A surface that mixes carboxylates with small nonpolar patches poses an awkward problem: a binder has to cover the greasy parts without burying a charge that has no partner. The surface here belongs to 2-amino-4-hydroxy-6-hydroxymethyldihydropteridine pyrophosphokinase, a folate pathway enzyme from Bacteroidota, and the binder is a 63-residue helical miniprotein. Every structure and outcome below is computed, and none has been measured at the bench.

Target sequence: MNTAYLLTGGNMGNRAFHLQQAEQYIQQYCGEIVCSSSIYETAAWGFTDQPAFYNQALELKTMLSPDQLMRKLLEIELEMGRIRTQKMGPRIIDLDILLIDDLIIETELLSVPHPALPDRRFALMPLAEIAPLLMHPIEGKTITALLDACTDSLNVQKK

Starting binder: MTPEEEAEKEYRRFSRYSRIATRGRSPEERERLLLLRGRRYLDPEIAEIFIRIARRRERAAMR

Predicted structure:
Amino acid sequence: MNTAYLLTGGNMGNRAFHLQQAEQYIQQYCGEIVCSSSIYETAAWGFTDQPAFYNQALELKTMLSPDQLMRKLLEIELEMGRIRTQKMGPRIIDLDILLIDDLIIETELLSVPHPALPDRRFALMPLAEIAPLLMHPIEGKTITALLDACTDSLNVQKK
Amino acid sequence: MTPEEEAEKEYRRFSRYSRIATRGRSPEERERLLLLRGRRYLDPEIAEIFIRIARRRERAAMR
């Protein structure tokens, strides 16, 4: 049994509905969602004329191994119709693993902890809402401390 | 920040995490996994620069 912290996101159509649908798929196929953050809104990274992203963090209790979990998340993305018609275009859903307990993992499918987490306010803010005291196993800081130190200036607002 | 500066910043963190996570694996496997991660986790423009940096520096470190 592992505790995984996930980030869901999307910037196409009814974004809140898509995050909710992803949560339902995760609950059905991956494990028990113990906690969900509020939804946070950010500008799209890279292209300024895309719709703003919604992001949400989830705390998941799972019996799946890290590779099995990542494989299921990729399957859910495909089922929900992730469209990559442009390199940085709109996305129905993205599902990322931020941390799994205090594990440090590199496999064909994933890196855990997510190596970009300390630089991304849109991930740190929702994660800090649900797991403020969670210790990052490489940085040796709590999520709150990482958020406080984050230099990402992108505007992120709780919805 | 320029795309080159951003890719350099990402490479420094990704490579540090990779070296911790792949301790005991071959340098060739570490390089391959690092490139896969750049492609998966970074925007395409940044990923292309990241990959060039990673190939150059990981190959140099093998010597």
């Amino acid at each position: 049994m592992n505790t995984a912290y996930l980030l869901t996101g999307g910037n196409m159509g009814n974004r809140a509905f898509h995050l909710q649908q992803a949560e339902q798929y995760i609950q059905q196929y991956c494990g028990e969602i113990v906690c969900s953050s509020s939804i946070y809104e950010t500008a799209a990274w890279g292209f300024t004329d895309q719709p703003a992203f919604y992001n949400q963090a989830l705390e998941l209790k799972t019996m799946l191994s890290p590779d099995q979990l990542m494989r299921k998340l990729l399957e859910i993305e495909l089922e929900m119709g992730r469209i990559r018609t442009q390199k940085m275009g709109p996305r129905i859903i993205d599902l990322d693993i931020l941390l799994i307990d205090d594990l440090i993992i590199e496999t064909e499918l994933l890196s855990v902890p997510h190596p970009a987490l300390p630089d991304r306010r849109f991930a740190l803010m929702p994660l800090a809402e649900i797991a403020p005291l969670l210790m990052h196993p490489i940085e040796g800081k709590t999520i709150t401390a990482l958020l406080d130190a984050c230099t990402d200036s992108l505007n992120v607002q709780k919805k | 920040m320029t795309p080159e500066e951003e890719a350099e910043k990402e490479y420094r963190r990704f490579s540090r995490y990779s070296r911790i996570a792949t301790r005991g694996r071959s340098p060739e496997e570490r390089e391959r996994l690092l490139l896969l991660r750049g492609r998966r986790y970074l925007d395409p423009e940044i990923a292309e620069i990241f990959i060039r940096i990673a190939r150059r520096r990981e190959r140099a470190a093998m010597r």

Each mutant is built on the best design so far, the incumbent, and compared with it.

The first mutant combines Ala21Met in helix 1 with Arg37Asn in helix 2. Ala21 rests on target Glu106, while Arg37 pairs with that glutamate and contacts target Thr107, Leu110 and Ser111. The prediction places this mutant about level with the incumbent, which stays. Methionine extends to target Ile104, Val112 and Ile138, and asparagine keeps only a hydrogen bond to Glu106. Either gains and losses cancel, or the arginine contributes less than its contacts suggest.

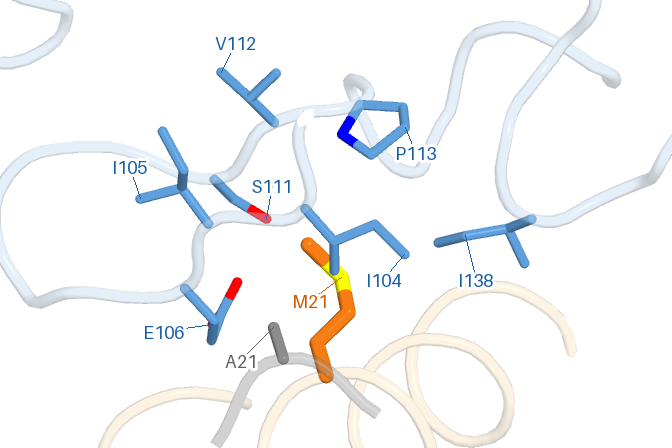
Ala21Met near target Ile104, Glu106, Val112 and Ile138, with the old side chain gray, the new one orange and target residues blue. Throughout, dashed lines are the polar contacts of just the one model drawn; the text goes by what most predictions agree on, which may be fewer bonds.

Glu6Leu and Arg13Tyr both fall in helix 1. Glu6 has no lasting contact, but Arg13 lies against target Pro118 and forms salt bridges with Asp119 and Glu139. Compared with the incumbent, the mutant shows a loss of predicted affinity. Leucine stays out of contact, tyrosine merely leans on Asp119, and binder Tyr17 loses its hydrogen bonds to target His136 and Glu139. Removing a cation from between acids is the likely cost.

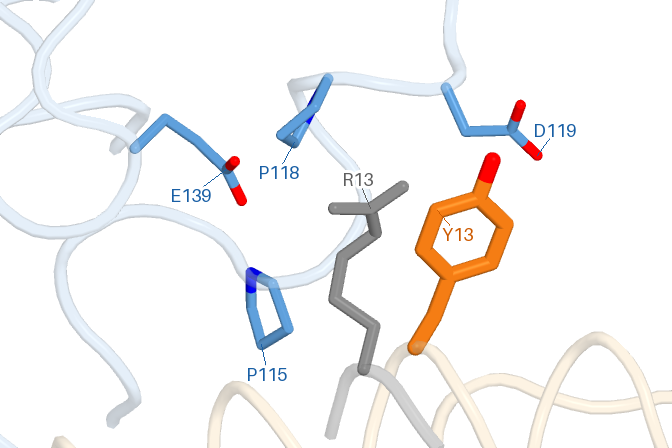
Arg13Tyr with target Pro118, Asp119 and Glu139.

Next come Tyr41Glu and Glu48Asp. Tyr41, in helix 2, covers target His114 and Pro115 and hydrogen-bonds to the Ser111 backbone, while Glu48 in helix 3 is out of contact. The modelled hold is essentially unchanged, so neither is kept. Glu41 hydrogen-bonds to His114 and preserves the binder's backbone bond to target Arg120, which may make up for the missing ring.

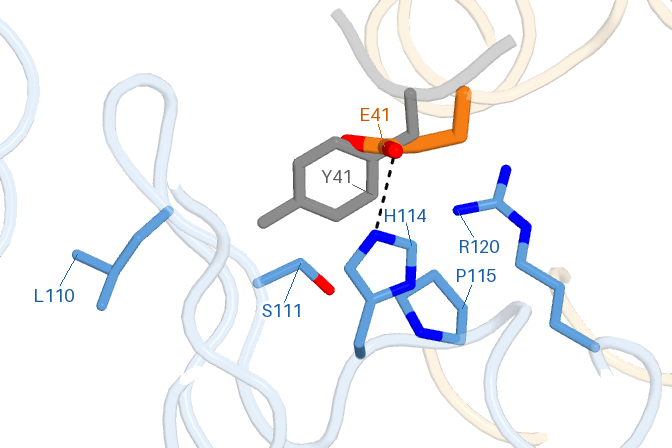
Tyr41Glu with target Ser111, His114, Pro115 and Arg120.

Lys9Tyr removes a helix 1 salt bridge to target Asp119, and Arg40Gly removes a helix 2 charge close to target Arg82 and Arg84. The computed ranking puts the pair far below the incumbent. No reliable binding geometry emerges. The lost ion pair and glycine's poor helix propensity are both plausible causes.

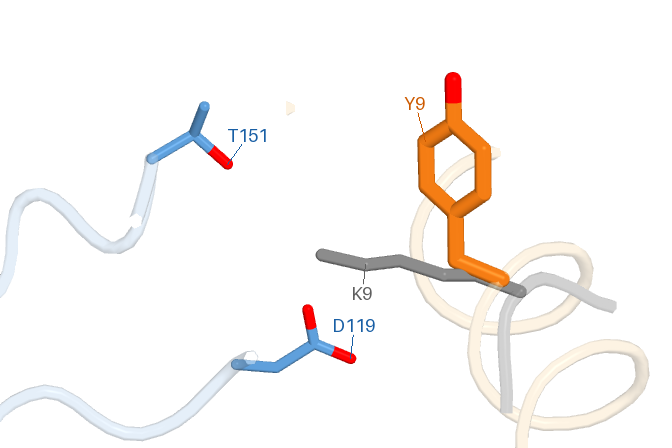
Lys9Tyr, overlaid on the earlier design's pose, with target Asp119 and Thr151.

Lys9Asn alters the same partner of Asp119, this time with Pro44Gln, at a helix 3 proline touching target Lys87 and Met88. Predicted affinity falls steeply relative to the incumbent, and again the binder's placement is uncertain. Loss of the lysine is the common thread, although the proline may also help shape the start of its helix.

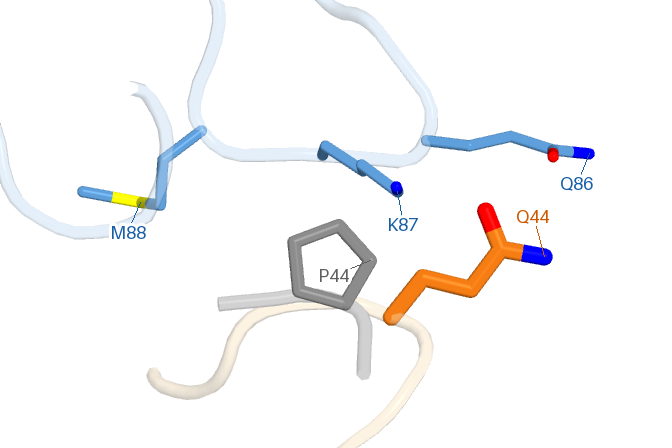
Pro44Gln with target Gln86, Lys87 and Met88.

Tyr17Leu is paired with Leu36Tyr. Tyr17, in helix 1, sits against target Pro115 and Ile138 and hydrogen-bonds to His136 and Glu139, whereas Leu36 in helix 2 only grazes target Glu108. The predicted hold loosens greatly. There is no trustworthy complex to inspect, but leucine cannot supply tyrosine's flat ring or hydroxyl, so I suspect position 17.

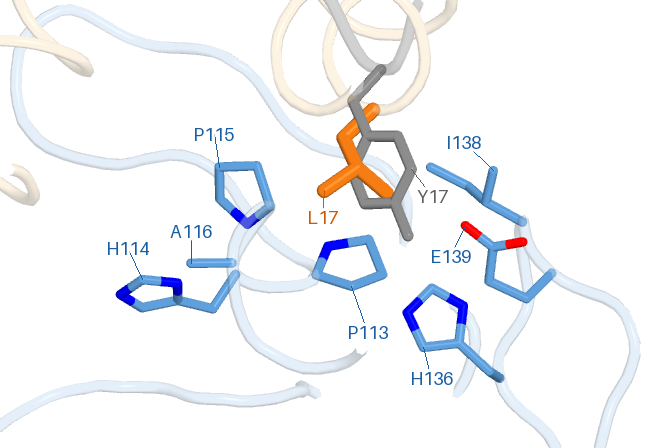
Tyr17Leu, superimposed on the earlier design's pose, with target Pro115, His136, Ile138 and Glu139.

Leu33Gly and Leu36Lys change neighbouring turns of helix 2, where Leu33 lies across target Glu106 and Glu108 and Leu36 brushes the latter. The calculation ranks this mutant far below the incumbent. Lys36 gains a salt bridge to Glu108, but binder Arg32 loses its own, and Gly33 makes no stable contact. Glycine probably costs both packing and helix stability.

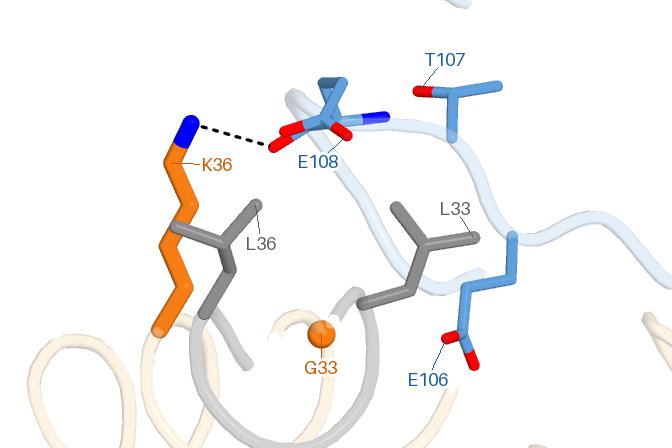
Leu33Gly and Leu36Lys with target Glu106, Thr107 and Glu108.

Now take Glu10Met and Asp43Pro. Glu10 in helix 1 holds a negative charge near target Asp119, and Asp43, in the loop after helix 2, touches target Met88. The mutant shows a gain in predicted affinity and becomes the incumbent. Methionine packs against Asp119, binder Phe14 picks up target Ala116, and proline has no persistent contact here. Relief of charge repulsion is an attractive explanation, though a stiffer loop could contribute.

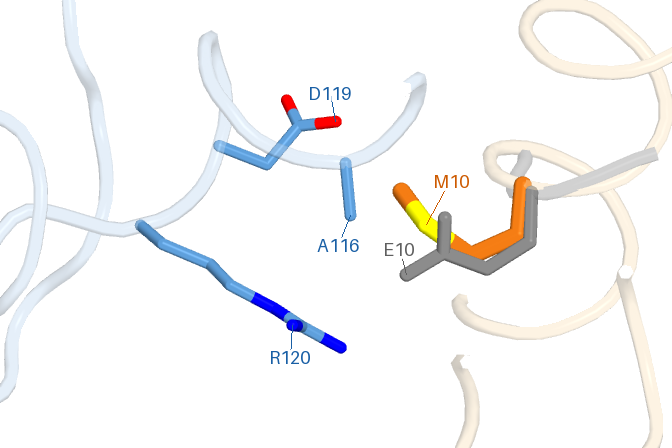
Glu10Met with target Ala116, Asp119 and Arg120.

On that background, Arg13Leu replaces the arginine contacting target Pro118 and Asp119, and Ala21Arg replaces the alanine on target Glu106. The modelled hold loosens sharply. Arg21 pairs with Glu106 and hydrogen-bonds to target Ser111 and Pro113, while Leu13 touches Ala116 and Pro118 but cannot pair with Asp119. Binder Ile20 and Leu33 also lose some packing. The new contacts apparently fail to offset the lost salt bridge, or crowding by Arg21.

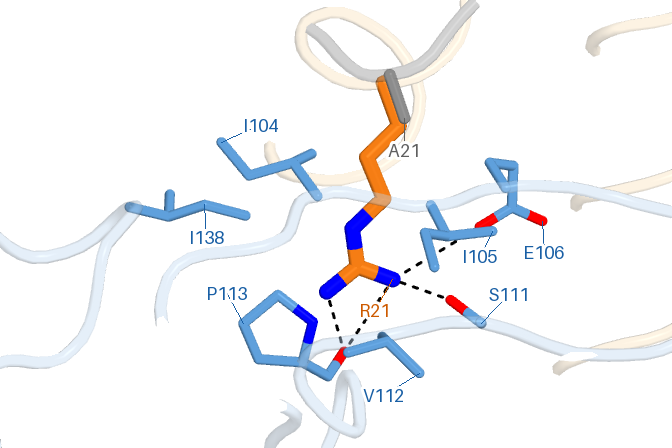
Ala21Arg with target Ile104, Glu106, Ser111, Pro113 and Ile138.

Phe14Ile changes a helix 1 ring lying on target Pro115 and Ala116, and Arg32Tyr changes a helix 2 partner of target Glu108. The prediction places the pair far below the incumbent, with no dependable docking arrangement. Aromatic rings pack well on proline and tyrosine cannot replace a positive charge, so either substitution could be responsible.

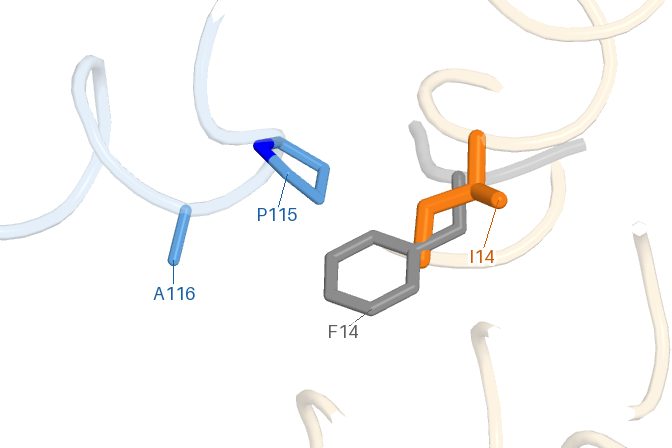
Phe14Ile with target Pro115 and Ala116.

Leu36Lys returns alongside Arg40Phe. In this incumbent Leu36 packs against target Glu108, and Arg40 only skims target Met70, Leu74, Leu95 and Asp96. Predicted affinity shows little change, and the incumbent stays. Lysine bonds to both the side chain and backbone of Glu108, and phenylalanine settles on Met70. Since Lys36 is tolerated here, glycine looks more culpable in the earlier Leu33Gly mutant.

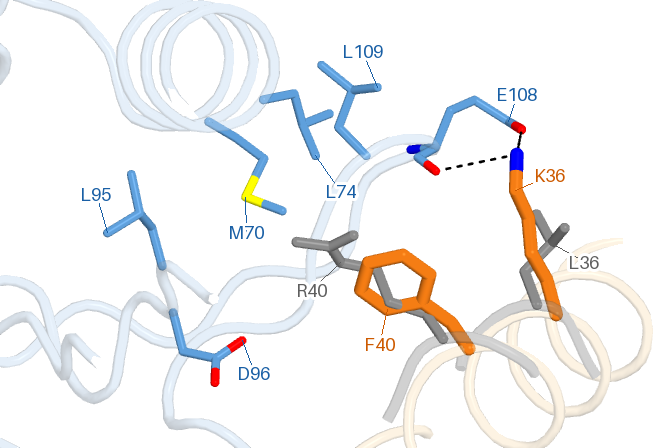
Arg40Phe and Leu36Lys with target Met70, Leu74, Leu95, Asp96 and Glu108.

Tyr17Ile and Tyr41His replace the tyrosines flanking target Pro115, the former also bonded to His136 and Glu139 and the latter touching His114. The computed hold loosens. Isoleucine keeps Pro115 and Ile138 but loses the hydrogen bonds, and histidine keeps His114 and the Arg120 backbone bond. Position 41 has already tolerated glutamate, making position 17 the likelier cause.

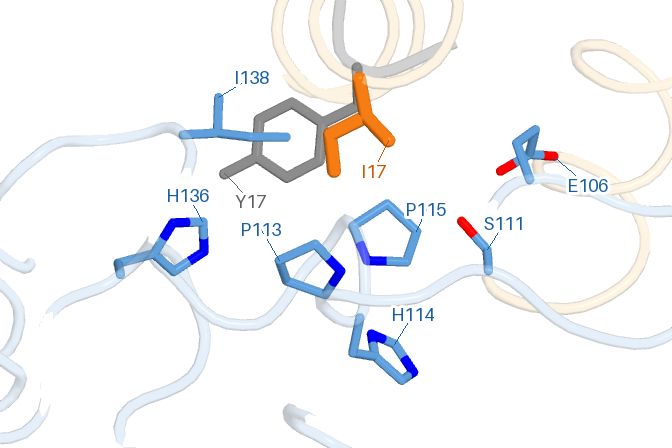
Tyr17Ile with target Pro115, His136 and Ile138.

Arg13Lys shortens the cation beside target Pro118 and Asp119, while Leu42Glu alters a loop residue with no regular contact. The calculation puts this mutant below the incumbent. Lysine retains the salt bridge but leaves Pro118, Glu42 only grazes target Trp45, Met88 and Arg120, and binder Tyr41 comes off Pro115. Charge alone may be insufficient at position 13, although the added acid confounds the comparison.

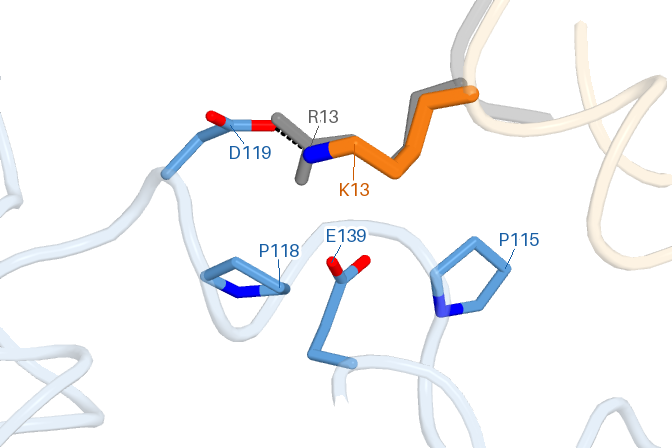
Arg13Lys with target Pro115, Pro118, Asp119 and Glu139.

Arg37Ala comes with Met62Arg. Arg37 pairs with target Glu106 and contacts Thr107, Leu110 and Ser111, while Met62 in helix 3 is off the interface. Compared with the incumbent, predicted affinity rises greatly, and both substitutions are carried forward. Alanine scarcely reaches Glu106 and Ser111, and Arg62 stays out of contact. Elsewhere, binder Ile20 gains target Ile138, Leu33 gains Thr107, and Arg40 bonds to the Leu109 backbone, though Met10 and Phe14 lose some packing.

Perhaps a small side chain lets the helices seat better. The earlier Arg37Asn mutant also suggests the arginine is dispensable, but it brought no gain, and the extra positive charge of Arg62 cannot be excluded as a contributor.

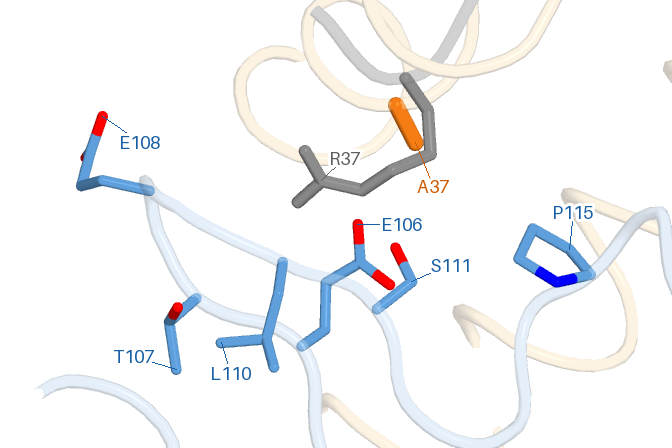
Arg37Ala with target Glu106, Thr107, Leu110 and Ser111.

Lys9Glu reverses the charge facing target Asp119, and Leu33Ala trims a side chain now spanning target Glu106, Thr107 and Glu108. The predicted hold loosens drastically. Glu9 sets acid against acid, and alanine retains only Glu106. Both look costly, consistent with the earlier mutants at these positions.

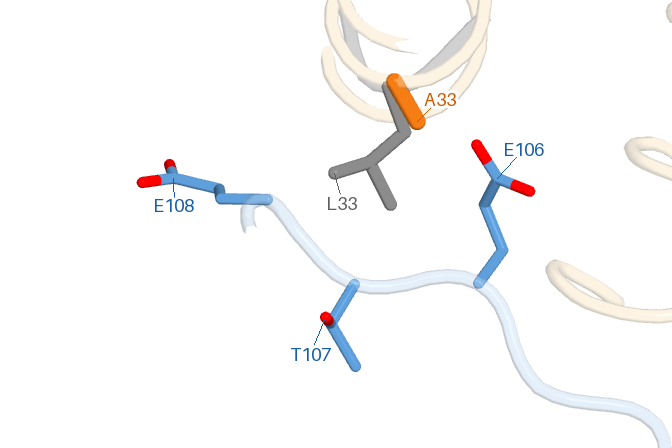
Leu33Ala with target Glu106, Thr107 and Glu108.

Tyr17Asn removes the ring among target Pro115, His136, Ile138 and Glu139, and Arg40Asp removes an arginine now bonded to the target backbone at Glu108 and Leu109. The computed ranking is below the incumbent's. Asparagine touches only Ile138, and aspartate hardly reaches Glu108. Both are probably too short to maintain the old interactions.

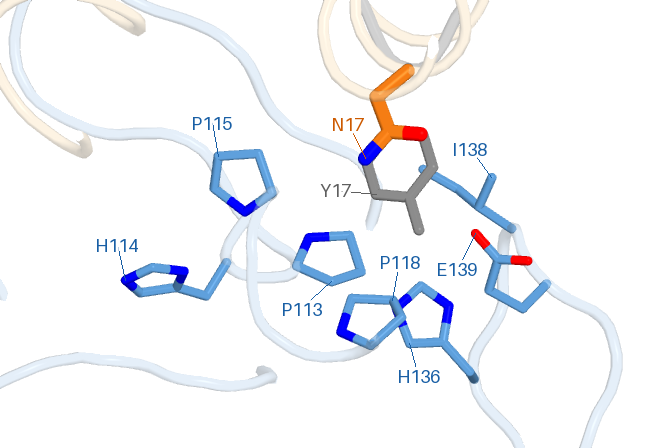
Tyr17Asn with target Pro115, His136, Ile138 and Glu139.

Arg40Tyr and Tyr41Trp alter the end of helix 2, where Arg40 holds the target's Glu108 and Leu109 backbone and Tyr41 contacts Ser111, His114, Pro115 and Arg120. The mutant shows a large loss of predicted affinity. Both new rings make only glancing contacts, and the hydrogen bonds disappear. Phe40 was tolerated in an earlier background, so tryptophan's bulk, or adjacent large rings, may be the trouble.

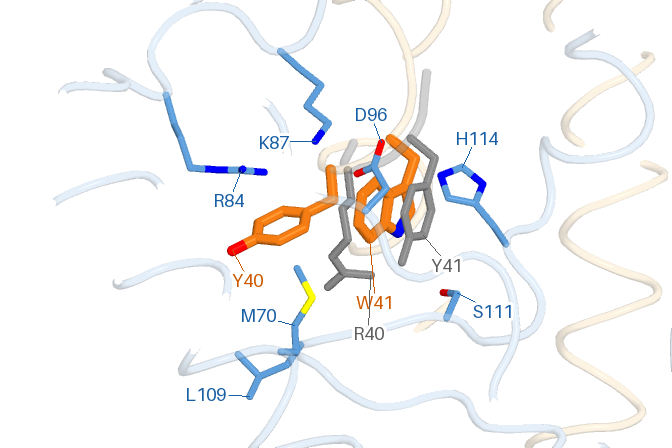
Tyr41Trp and Arg40Tyr with target Met70, Arg84, Leu109, Ser111 and His114.

Arg25Pro and Pro43Val change the binder's loops. Arg25 hydrogen-bonds to the target's Glu106 backbone, and Pro43 now lies on target Trp45 and Met88. The modelled hold loosens. Valine keeps both contacts, whereas Pro25 loses touch with the target. The missing hydrogen bond is the visible cost, though loop geometry may matter too.

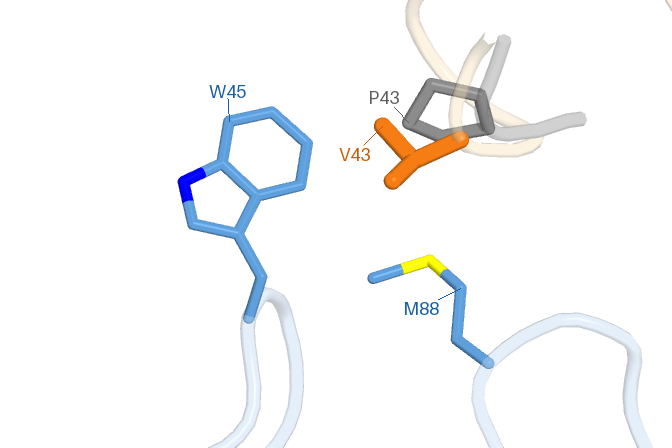
Pro43Val with target Trp45 and Met88.

The best design overall carries Glu10Met, Arg37Ala, Asp43Pro and Met62Arg. It is predicted to bind far better than the start, with a confidently modelled interface.

Final binder: MTPEEEAEKMYRRFSRYSRIATRGRSPEERERLLLLAGRRYLPPEIAEIFIRIARRRERAARR

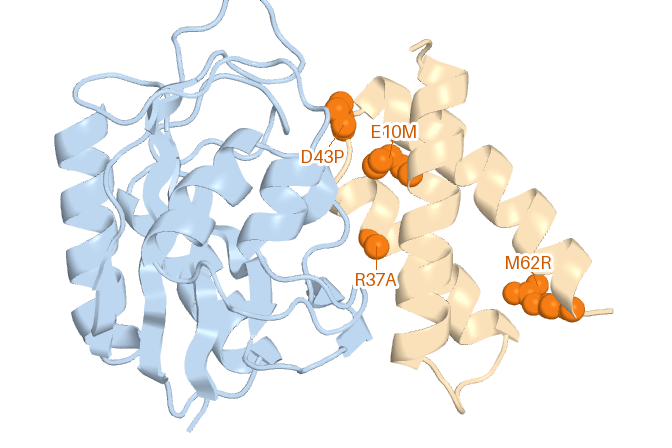
The final complex, with the target pale blue, the binder pale orange and side chains that differ from the start as orange spheres.

For this target, the predictions favor a helix 1 that presents Lys9 and Arg13 to target Asp119, Phe14 to Pro115, and Tyr17 to the patch formed by Pro115, His136, Ile138 and Glu139. Along the target's Glu106 to Ser111 stretch, they favor leucine-sized packing at binder position 33, arginines at 25 and 32, and room for a small residue at 37. The best design also anchors Arg40 and Tyr41 to target backbone and lays Pro43 on target Trp45 and Met88, although positions 36, 40 and 41 tolerated some changes. Avoid acids facing Asp119, glycine in helix 2, smaller replacements for Tyr17, and added bulk at 40 and 41 together. Because the substitutions all came in pairs, these preferences are inferences, strongest at positions 9, 13, 17 and 33, where different replacements repeatedly accompanied a predicted loss.